# Designing a minibinder against necrosis-inducing secreted protein 1

The target is necrosis-inducing secreted protein 1 from Colletotrichum higginsianum.

Target sequence: RIYGIAFPETVKAGDEVEAVITTENYIQAVQDIAIAFGIATEASAYPETLGNALGSFYLGPEESNTLENITETVTIPAGLAPGQYVVAAGLYSLYGASSSPTLSHYNVTVTVGNVTSETYVGSQR

Starting binder sequence: SEEEEEERRLERLYRIMLIRIIRLGRRIARREGSYEEHLKEIYKIAEILNKLQAKAKSPYVKFLFHRLFELLQPLKEEVEAELEAEAQ

Structure prediction before any mutation:
Amino acid sequence: RIYGIAFPETVKAGDEVEAVITTENYIQAVQDIAIAFGIATEASAYPETLGNALGSFYLGPEESNTLENITETVTIPAGLAPGQYVVAAGLYSLYGASSSPTLSHYNVTVTVGNVTSETYVGSQR
Amino acid sequence: SEEEEEERRLERLYRIMLIRIIRLGRRIARREGSYEEHLKEIYKIAEILNKLQAKAKSPYVKFLFHRLFELLQPLKEEVEAELEAEAQ
């Protein structure tokens, strides 16, 4: 099942970056349906919202219950002022034998700066 | 009704399975039994939970069984890590 996201520690406004969706082995089967990413300043990272949209991706059966992490390409908005931002994700999944609809949220703090780093930071579990 | 009675039965079974998971966690923490035996018990519990969860109708009972799987997962991870270490 999906347990988090990871992004480059530093991102450059306007760059395409790979969002990493982190996976683990889980005792139940999970059907991952869709994940959406957003970005907000630390001051505007409100609960239950994602800030400004970065992209939304259908997952489906082939990207469910994987041992390998999943990657999706997003573009960092051009014109973001340098500083610290929260990248947030919303995940919709169906859990177990009852196909229980479940919402999950992940976030990670990134720095908007002069280059997109090769080093990644991950969300808390 | 028949549905209400089944839901109450599932709630009682939830409590029984919760106790079973707690007892397993205590045995693992006390190093009682082998990790191979614990892994077999984990999958046996999961098999029972899958059958019970499939009968759940109300969101409340579905949530109760979801919580049992979340509780079982870290026990599985611990036992698998110990079994891997023993194999080396």
């Amino acid at each position: 099942r999906i347990y988090g996201i990871a992004f480059p520690e530093t991102v450059k406004a306007g760059d395409e970056v790979e969002a990493v969706i982190t996976t683990e082995n889980y005792i139940q089967a999970v059907q991952d349906i869709a994940i959406a990413f957003g970005i907000a300043t630390e001051a505007s990272a409100y609960p239950e919202t994602l800030g400004n949209a970065l992209g939304s991706f259908y997952l489906g059966p082939e990207e469910s219950n994987t041992l390998e992490n999943i990657t999706e390409t997003v573009t960092i908005p051009a014109g973001l002022a340098p500083g610290q931002y929260v990248v947030a994700a919303g995940l919709y999944s169906l859990y177990g034998a009852s196909s229980s609809p479940t919402l999950s949220h992940y976030n990670v703090t990134v720095t908007v700066g002069n280059v997109t780093s090769e080093t990644y930071v991950g969300s808390q579990r | 009704s028949e549905e209400e009675e089944e839901e109450r039965r599932l709630e009682r079974l939830y409590r029984i399975m919760l106790i079973r998971i707690i007892r397993l966690g205590r045995r693992i923490a006390r190093r009682e039994g082998s990790y191979e035996e614990h892994l077999k018990e984990i999958y046996k519990i999961a098999e029972i939970l899958n059958k019970l969860q499939a009968k759940a109708k109300s969101p409340y009972v579905k949530f109760l069984f979801h919580r049992l799987f979340e509780l079982l997962q870290p026990l599985k991870e611990e036992v698998e890590a110990e079994l891997e270490a023993e194999a080396q």

All structures and binding outcomes here are computational predictions, and none has been measured.

## Mutant 1

What does N50I+Q53L+K62A+Q73I do to the starting binder?

Prediction: The combination is expected to be deleterious, so the starting binder remains the parent sequence, the one on which new mutations are made.

In the parent, Gln53 on helix 2 hydrogen-bonds to target Gln28 and the backbone of target Ala97, two residues that binder Asn50 only grazes. On helix 3, Lys62 rests against target Ser98, and Gln73 hydrogen-bonds to the backbone of target Asn25 and Ile27. The mutant cannot be placed reliably on the target, plausibly because its nonpolar side chains cannot supply those hydrogen bonds.

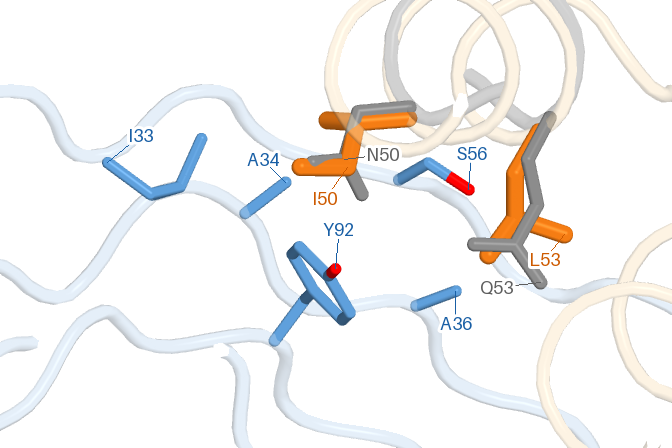
Q53L and N50I near target Ile33, Ala34, Ala36, Ser56 and Tyr92, with the old binder overlaid on the new pose (old side chains gray, new ones orange, target residues blue). Only one of the repeated predictions is pictured each time, with dashes for its possible hydrogen bonds; the text goes by what most predictions agree on, which may be fewer bonds.

## Mutant 2

How does R67D+F69L+E70N+K76Y, all on helix 3, fare?

Prediction: It destabilizes the modelled complex and is not kept.

Binder Phe69 lies against target Ile27 and Gln28, and binder Lys76 also touches that isoleucine. Binder Glu70 forms a salt bridge with target Arg1 and a hydrogen bond with target Tyr26, while binder Arg67 has no consistent partner. No dependable binding mode emerges for the mutant. Leucine offers less surface than phenylalanine and asparagine lacks glutamate's charge, so either loss could contribute.

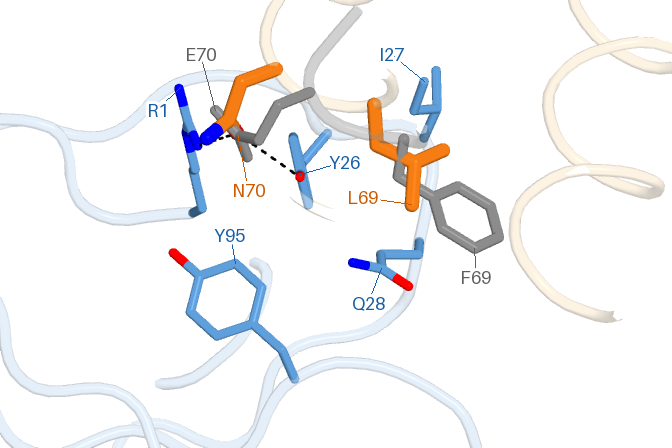
F69L and E70N with target Arg1, Tyr26, Ile27, Gln28 and Tyr95.

## Mutant 3

What is the effect of S1N+L49I+F69L+E70N?

Prediction: This set is predicted to be harmful, and the parent sequence stays.

The mutant's position on the target is again uncertain. Binder Ser1, at the chain's start, and Leu49, on helix 2, make no lasting target contact in the parent. Suspicion therefore falls on F69L and E70N, shared with mutant 2, although their effects cannot be separated.

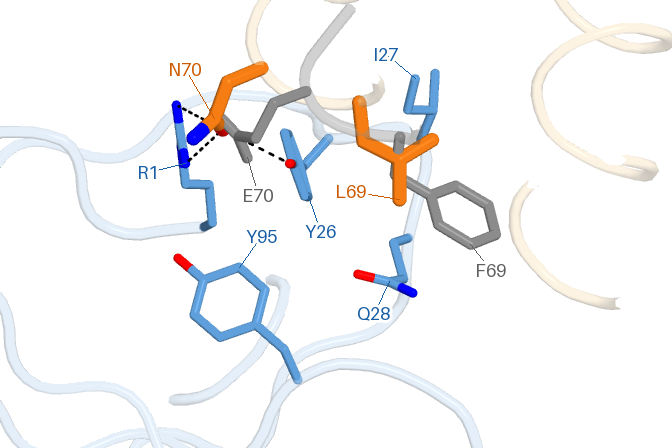
F69L and E70N beside target Arg1, Tyr26, Ile27, Gln28 and Tyr95.

## Mutant 4

How does N50D+K62N+F69V+Q73L compare with the parent sequence?

Prediction: It is inferior by the score and is set aside.

Valine is much smaller than the binder's Phe69 ring, which covers target Ile27 and Gln28. Leucine resembles binder Gln73 in size, but its side chain cannot hydrogen-bond to the target backbone. These are plausible costs, but the mutant has no trustworthy placement, and the mutations at binder positions 50 and 62 may also matter.

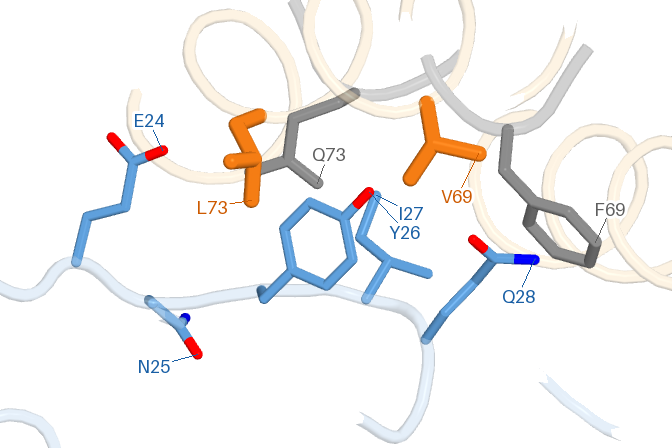
Q73L and F69V with target Glu24 through Gln28.

## Mutant 5

What happens with A46Y+A54W+F69I+E77Y?

Prediction: The computed effect is deleterious, and none of the mutations is kept.

On helix 2, Ala46 sits against target Ile27 and Ala54 just reaches target Ala97. Large rings could crowd these spots, while F69I removes a ring already in use. E77Y eliminates a negative charge near target Glu24, but any relief fails to rescue the set. The model finds no convincing arrangement, so these explanations are tentative.

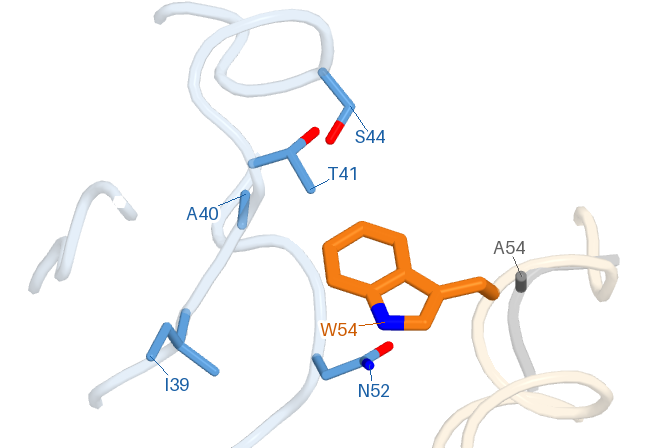
A54W near target Ile39, Ala40, Thr41, Ser44 and Asn52, with the old binder overlaid on the new pose.

## Mutant 6

What follows from N50P+Q53T+K62Q+E70I?

Prediction: These mutations are predicted to destabilize the complex, leaving the parent sequence unchanged.

The mutant's contacts cannot be assigned with confidence. Proline at binder position 50 may distort helix 2, and threonine at 53 may be too short to reach target Gln28 and Ala97. Isoleucine at binder position 70 cannot form the salt bridge with target Arg1.

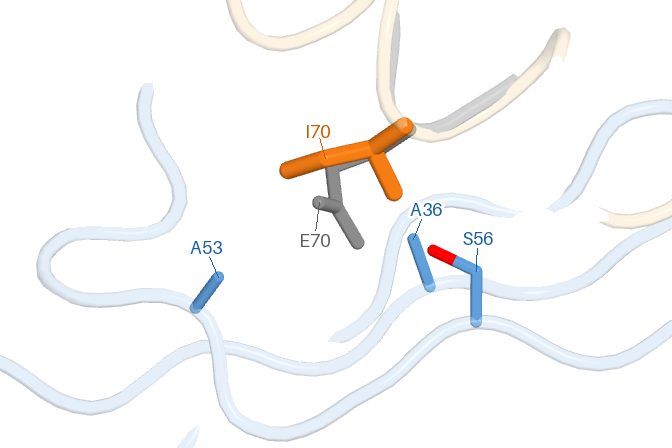
E70I near target Ala36, Ala53 and Ser56, with the old binder overlaid on the new pose.

## Mutant 7

How does L49M+Q53E+K62Q+L71K fare?

Prediction: The set is predicted to be beneficial, and this mutant becomes the parent sequence.

Binder Glu53 keeps a hydrogen bond to target Gln28. In place of the bond to target Ala97, it engages both the side chain and backbone of target Ser98 and lies against target Gly96. A carboxylate is a good acceptor for hydroxyl and backbone NH groups, which may be why it suits this loop.

Binder Gln62 touches target Ser98 as lysine did, while Met49 and Lys71 have no steady target partners. Binder Glu70 loses its contacts with target Tyr26 in this model. Q53E makes the most visible difference, but the gain belongs to the whole set.

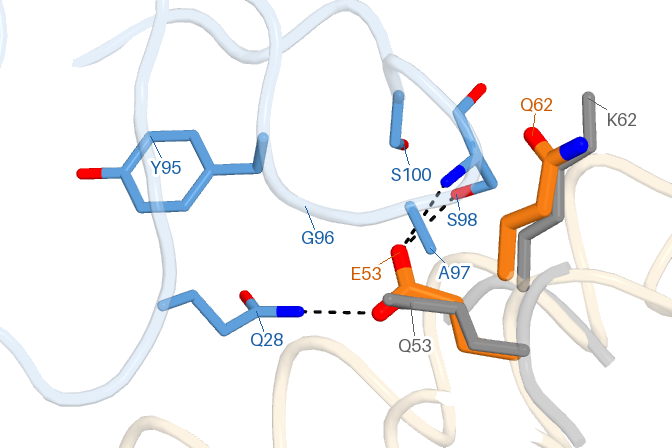
Q53E and K62Q with target Gln28, Tyr95 through Ser98, and Ser100.

## Mutant 8

What does H66N do by itself?

Prediction: It is expected to stabilize the complex greatly and is carried into the parent sequence.

His66, on helix 3, leans on target Tyr95, whereas Asn66 hydrogen-bonds to target Gln28. Elsewhere, binder Phe69 gains contact with target Tyr26, and binder Glu77 loses a salt bridge to target Arg125. The gain can be assigned to this one mutation, and a likely reason is that the compact, neutral amide fits beside target Gln28 better than the histidine ring.

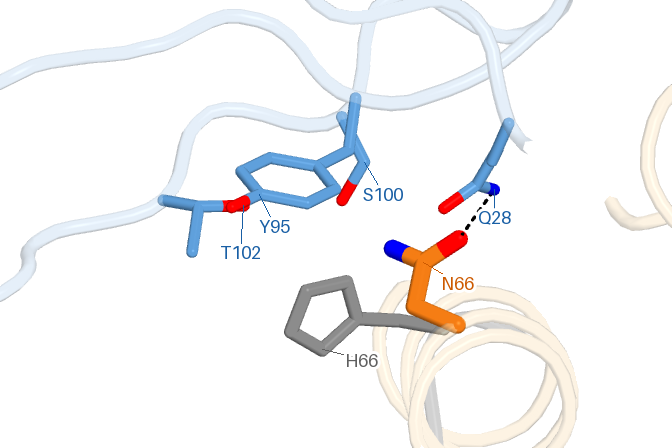
H66N with target Gln28, Tyr95, Ser100 and Thr102.

## Mutant 9

What is the effect of K76Y alone?

Prediction: The computed effect is about neutral, so the parent sequence is retained.

Binder Tyr76 preserves lysine's contact with target Ile27 and adds a hydrogen bond to target Asn25. Binder Glu77 regains its salt bridge to target Arg125, while binder Phe69 loses touch with target Tyr26. An added hydrogen bond need not improve a design.

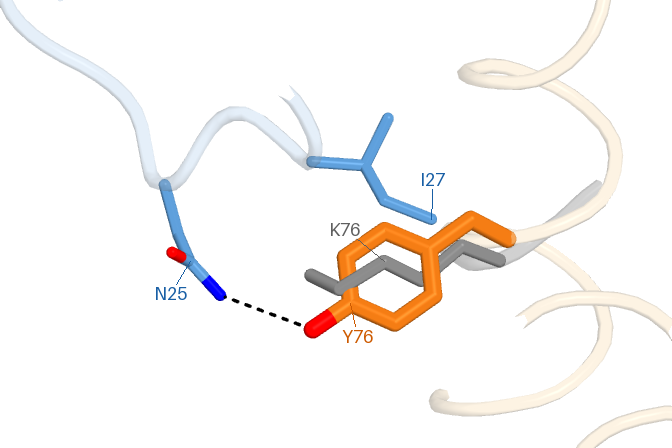
K76Y with target Asn25 and Ile27.

## Mutant 10

What happens with R31G?

Prediction: It is predicted to be harmless but no real help, and is not adopted.

Position 31 lies in a binder loop, where neither arginine nor glycine holds on to the target. Binder Glu70 picks up a salt bridge to target Arg125, and binder Phe69 loses its contact with target Tyr26. Such distant shifts may simply reflect variation between models.

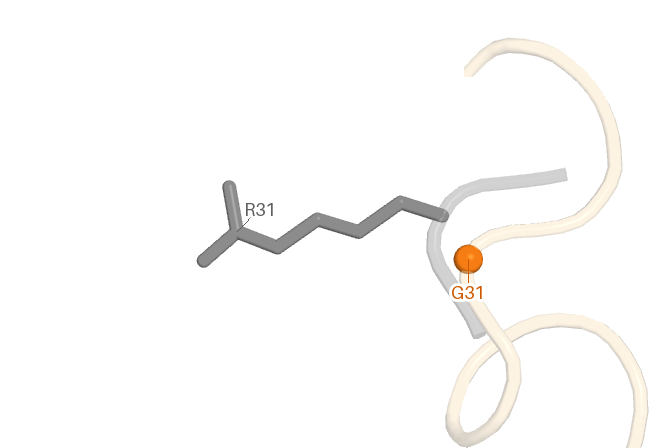
R31G, with no target residue near enough to be drawn.

## Mutant 11

How does E11M+E53Q+N66D+K76Y compare with the parent sequence?

Prediction: It is inferior by the score, and the parent stands.

Binder Gln53 hydrogen-bonds to target Gln28, Ser98 and the Ala97 backbone, but lacks glutamate's contacts with target Gly96 and the Ser98 backbone. Binder Asp66 keeps the bond to target Gln28 and adds one to target Ser100. Binder Tyr76 and Glu80 both bond to target Asn25, and Met11 on helix 1 stays out of the interface.

The contacts do not readily explain the decline. One possibility is that partly burying a charge at position 66 costs more than its bonds repay.

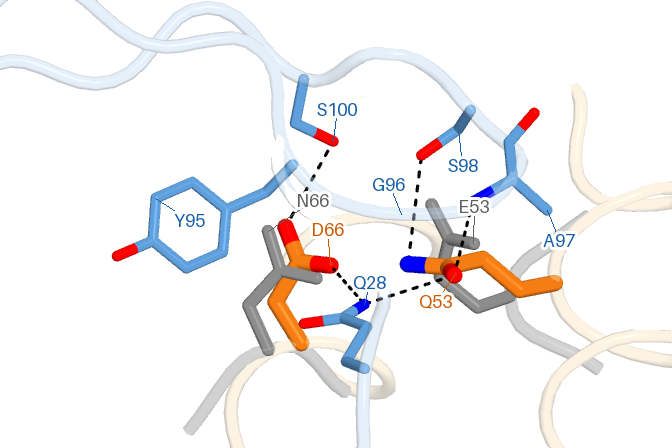
E53Q and N66D with target Gln28, Tyr95 through Ser98, and Ser100.

## Mutant 12

What follows from Q62K+E70P+K71L+K76Y?

Prediction: A strongly deleterious effect is expected, and the mutant is dropped.

In the parent, Glu70 pairs with target Arg1 and hydrogen-bonds to target Tyr26 through both its side chain and its backbone. Pro70 merely brushes that tyrosine and may also bend helix 3. Binder Ala46 loses target Ile27, and binder Glu53 loses target Gly96 and Ala97.

New hydrogen bonds, including binder Lys62 to target Ser98 and binder Tyr76 to target Asn25, do not compensate, and Leu71 has no regular target contact. The proline is the likeliest cause, though it is not tested alone.

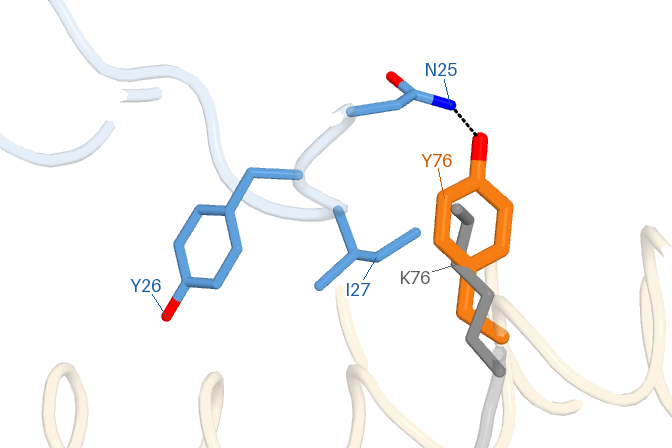
K76Y with target Asn25, Tyr26 and Ile27.

## Mutant 13

How does E6R+K55Q+F63R+K76Y fare?

Prediction: The combination is predicted to be slightly helpful and becomes the parent sequence.

Binder Tyr76 again bonds to target Asn25 and rests on target Ile27, while binder Phe69 loses target Tyr26. Binder positions 6, 55 and 63, on helices 1, 2 and 3 respectively, have no persistent target contact before or after. Since K76Y alone is about neutral, the contacts leave this small gain unexplained.

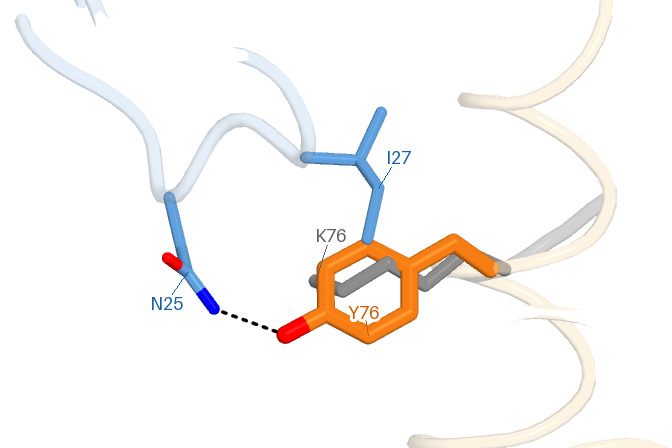
K76Y beside target Asn25 and Ile27.

## Mutant 14

What does G25A+E53Q+F69L+Q73D do?

Prediction: It severely destabilizes the modelled complex, and the parent sequence is kept.

The mutant has no reliable docking position. Gly25 on helix 1 is outside the interface, but the other mutations all alter contact residues. E53Q removes the charge facing target Gly96 through Ser98, and F69L takes the ring off target Ile27 and Gln28. Q73D puts a shorter side chain, normally unable to donate hydrogen bonds, opposite the backbone of target Asn25 and Ile27. These losses may add up.

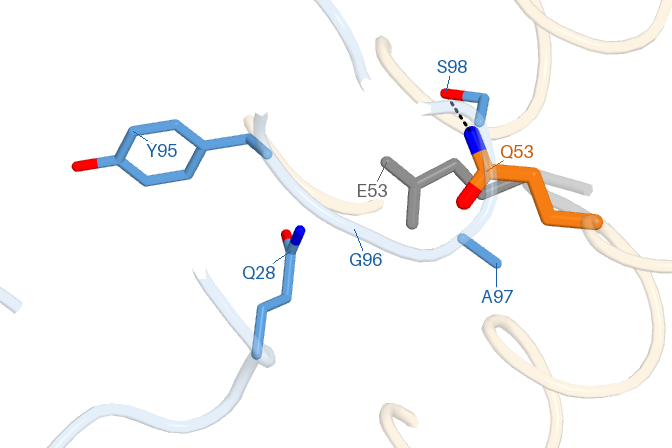
E53Q with target Gln28 and Tyr95 through Ser98.

## The best design

Mutant 13 is the best overall. It is far superior to the start by the score, and its interface is predicted with moderate confidence. It carries E6R+L49M+Q53E+K55Q+K62Q+F63R+H66N+L71K+K76Y.

Final sequence: SEEEERERRLERLYRIMLIRIIRLGRRIARREGSYEEHLKEIYKIAEIMNKLEAQAKSPYVQRLFNRLFEKLQPLYEEVEAELEAEAQ

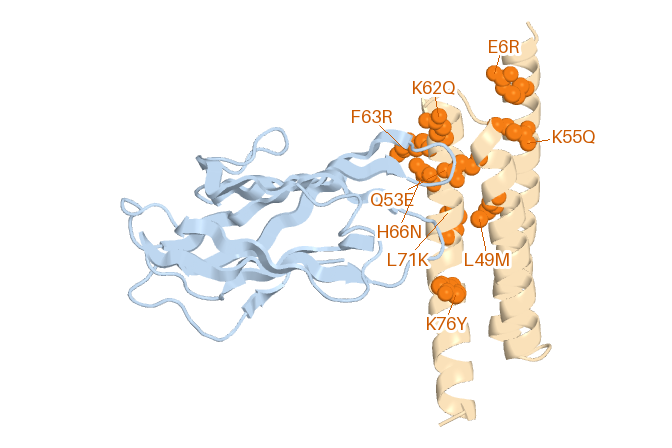
The final complex, with the target pale blue, the binder pale orange and side chains that differ from the start as orange spheres.

## What this target wants from a binder

The predictions favor a binder whose helices 2 and 3 engage two target loops, Asn25 to Gln28 and Gly96 to Ser98. At the first, binder Tyr43, Ala46, Phe69, Leu72 and Tyr76 surround target Ile27 with nonpolar surface, although lysine serves about as well at 76. Binder Gln73 supplies an amide for the loop's backbone, and binder Glu70 a carboxylate for target Tyr26 and nearby Arg1.

The clearest preference is for a small, neutral amide at binder position 66, where asparagine bonds to target Gln28. At the second loop, the predictions favor glutamate at binder position 53 with glutamine at 62, though that evidence comes from combined mutations.

They disfavor sets that replace binder Phe69 with an aliphatic residue, strip the charge from Glu70, remove the amide of Gln73, put large rings at positions 46 and 54, or introduce proline into an interface helix. None of these mutations is tested alone, so the warnings that recur across mutants, at positions 69, 70 and 73, deserve the most weight.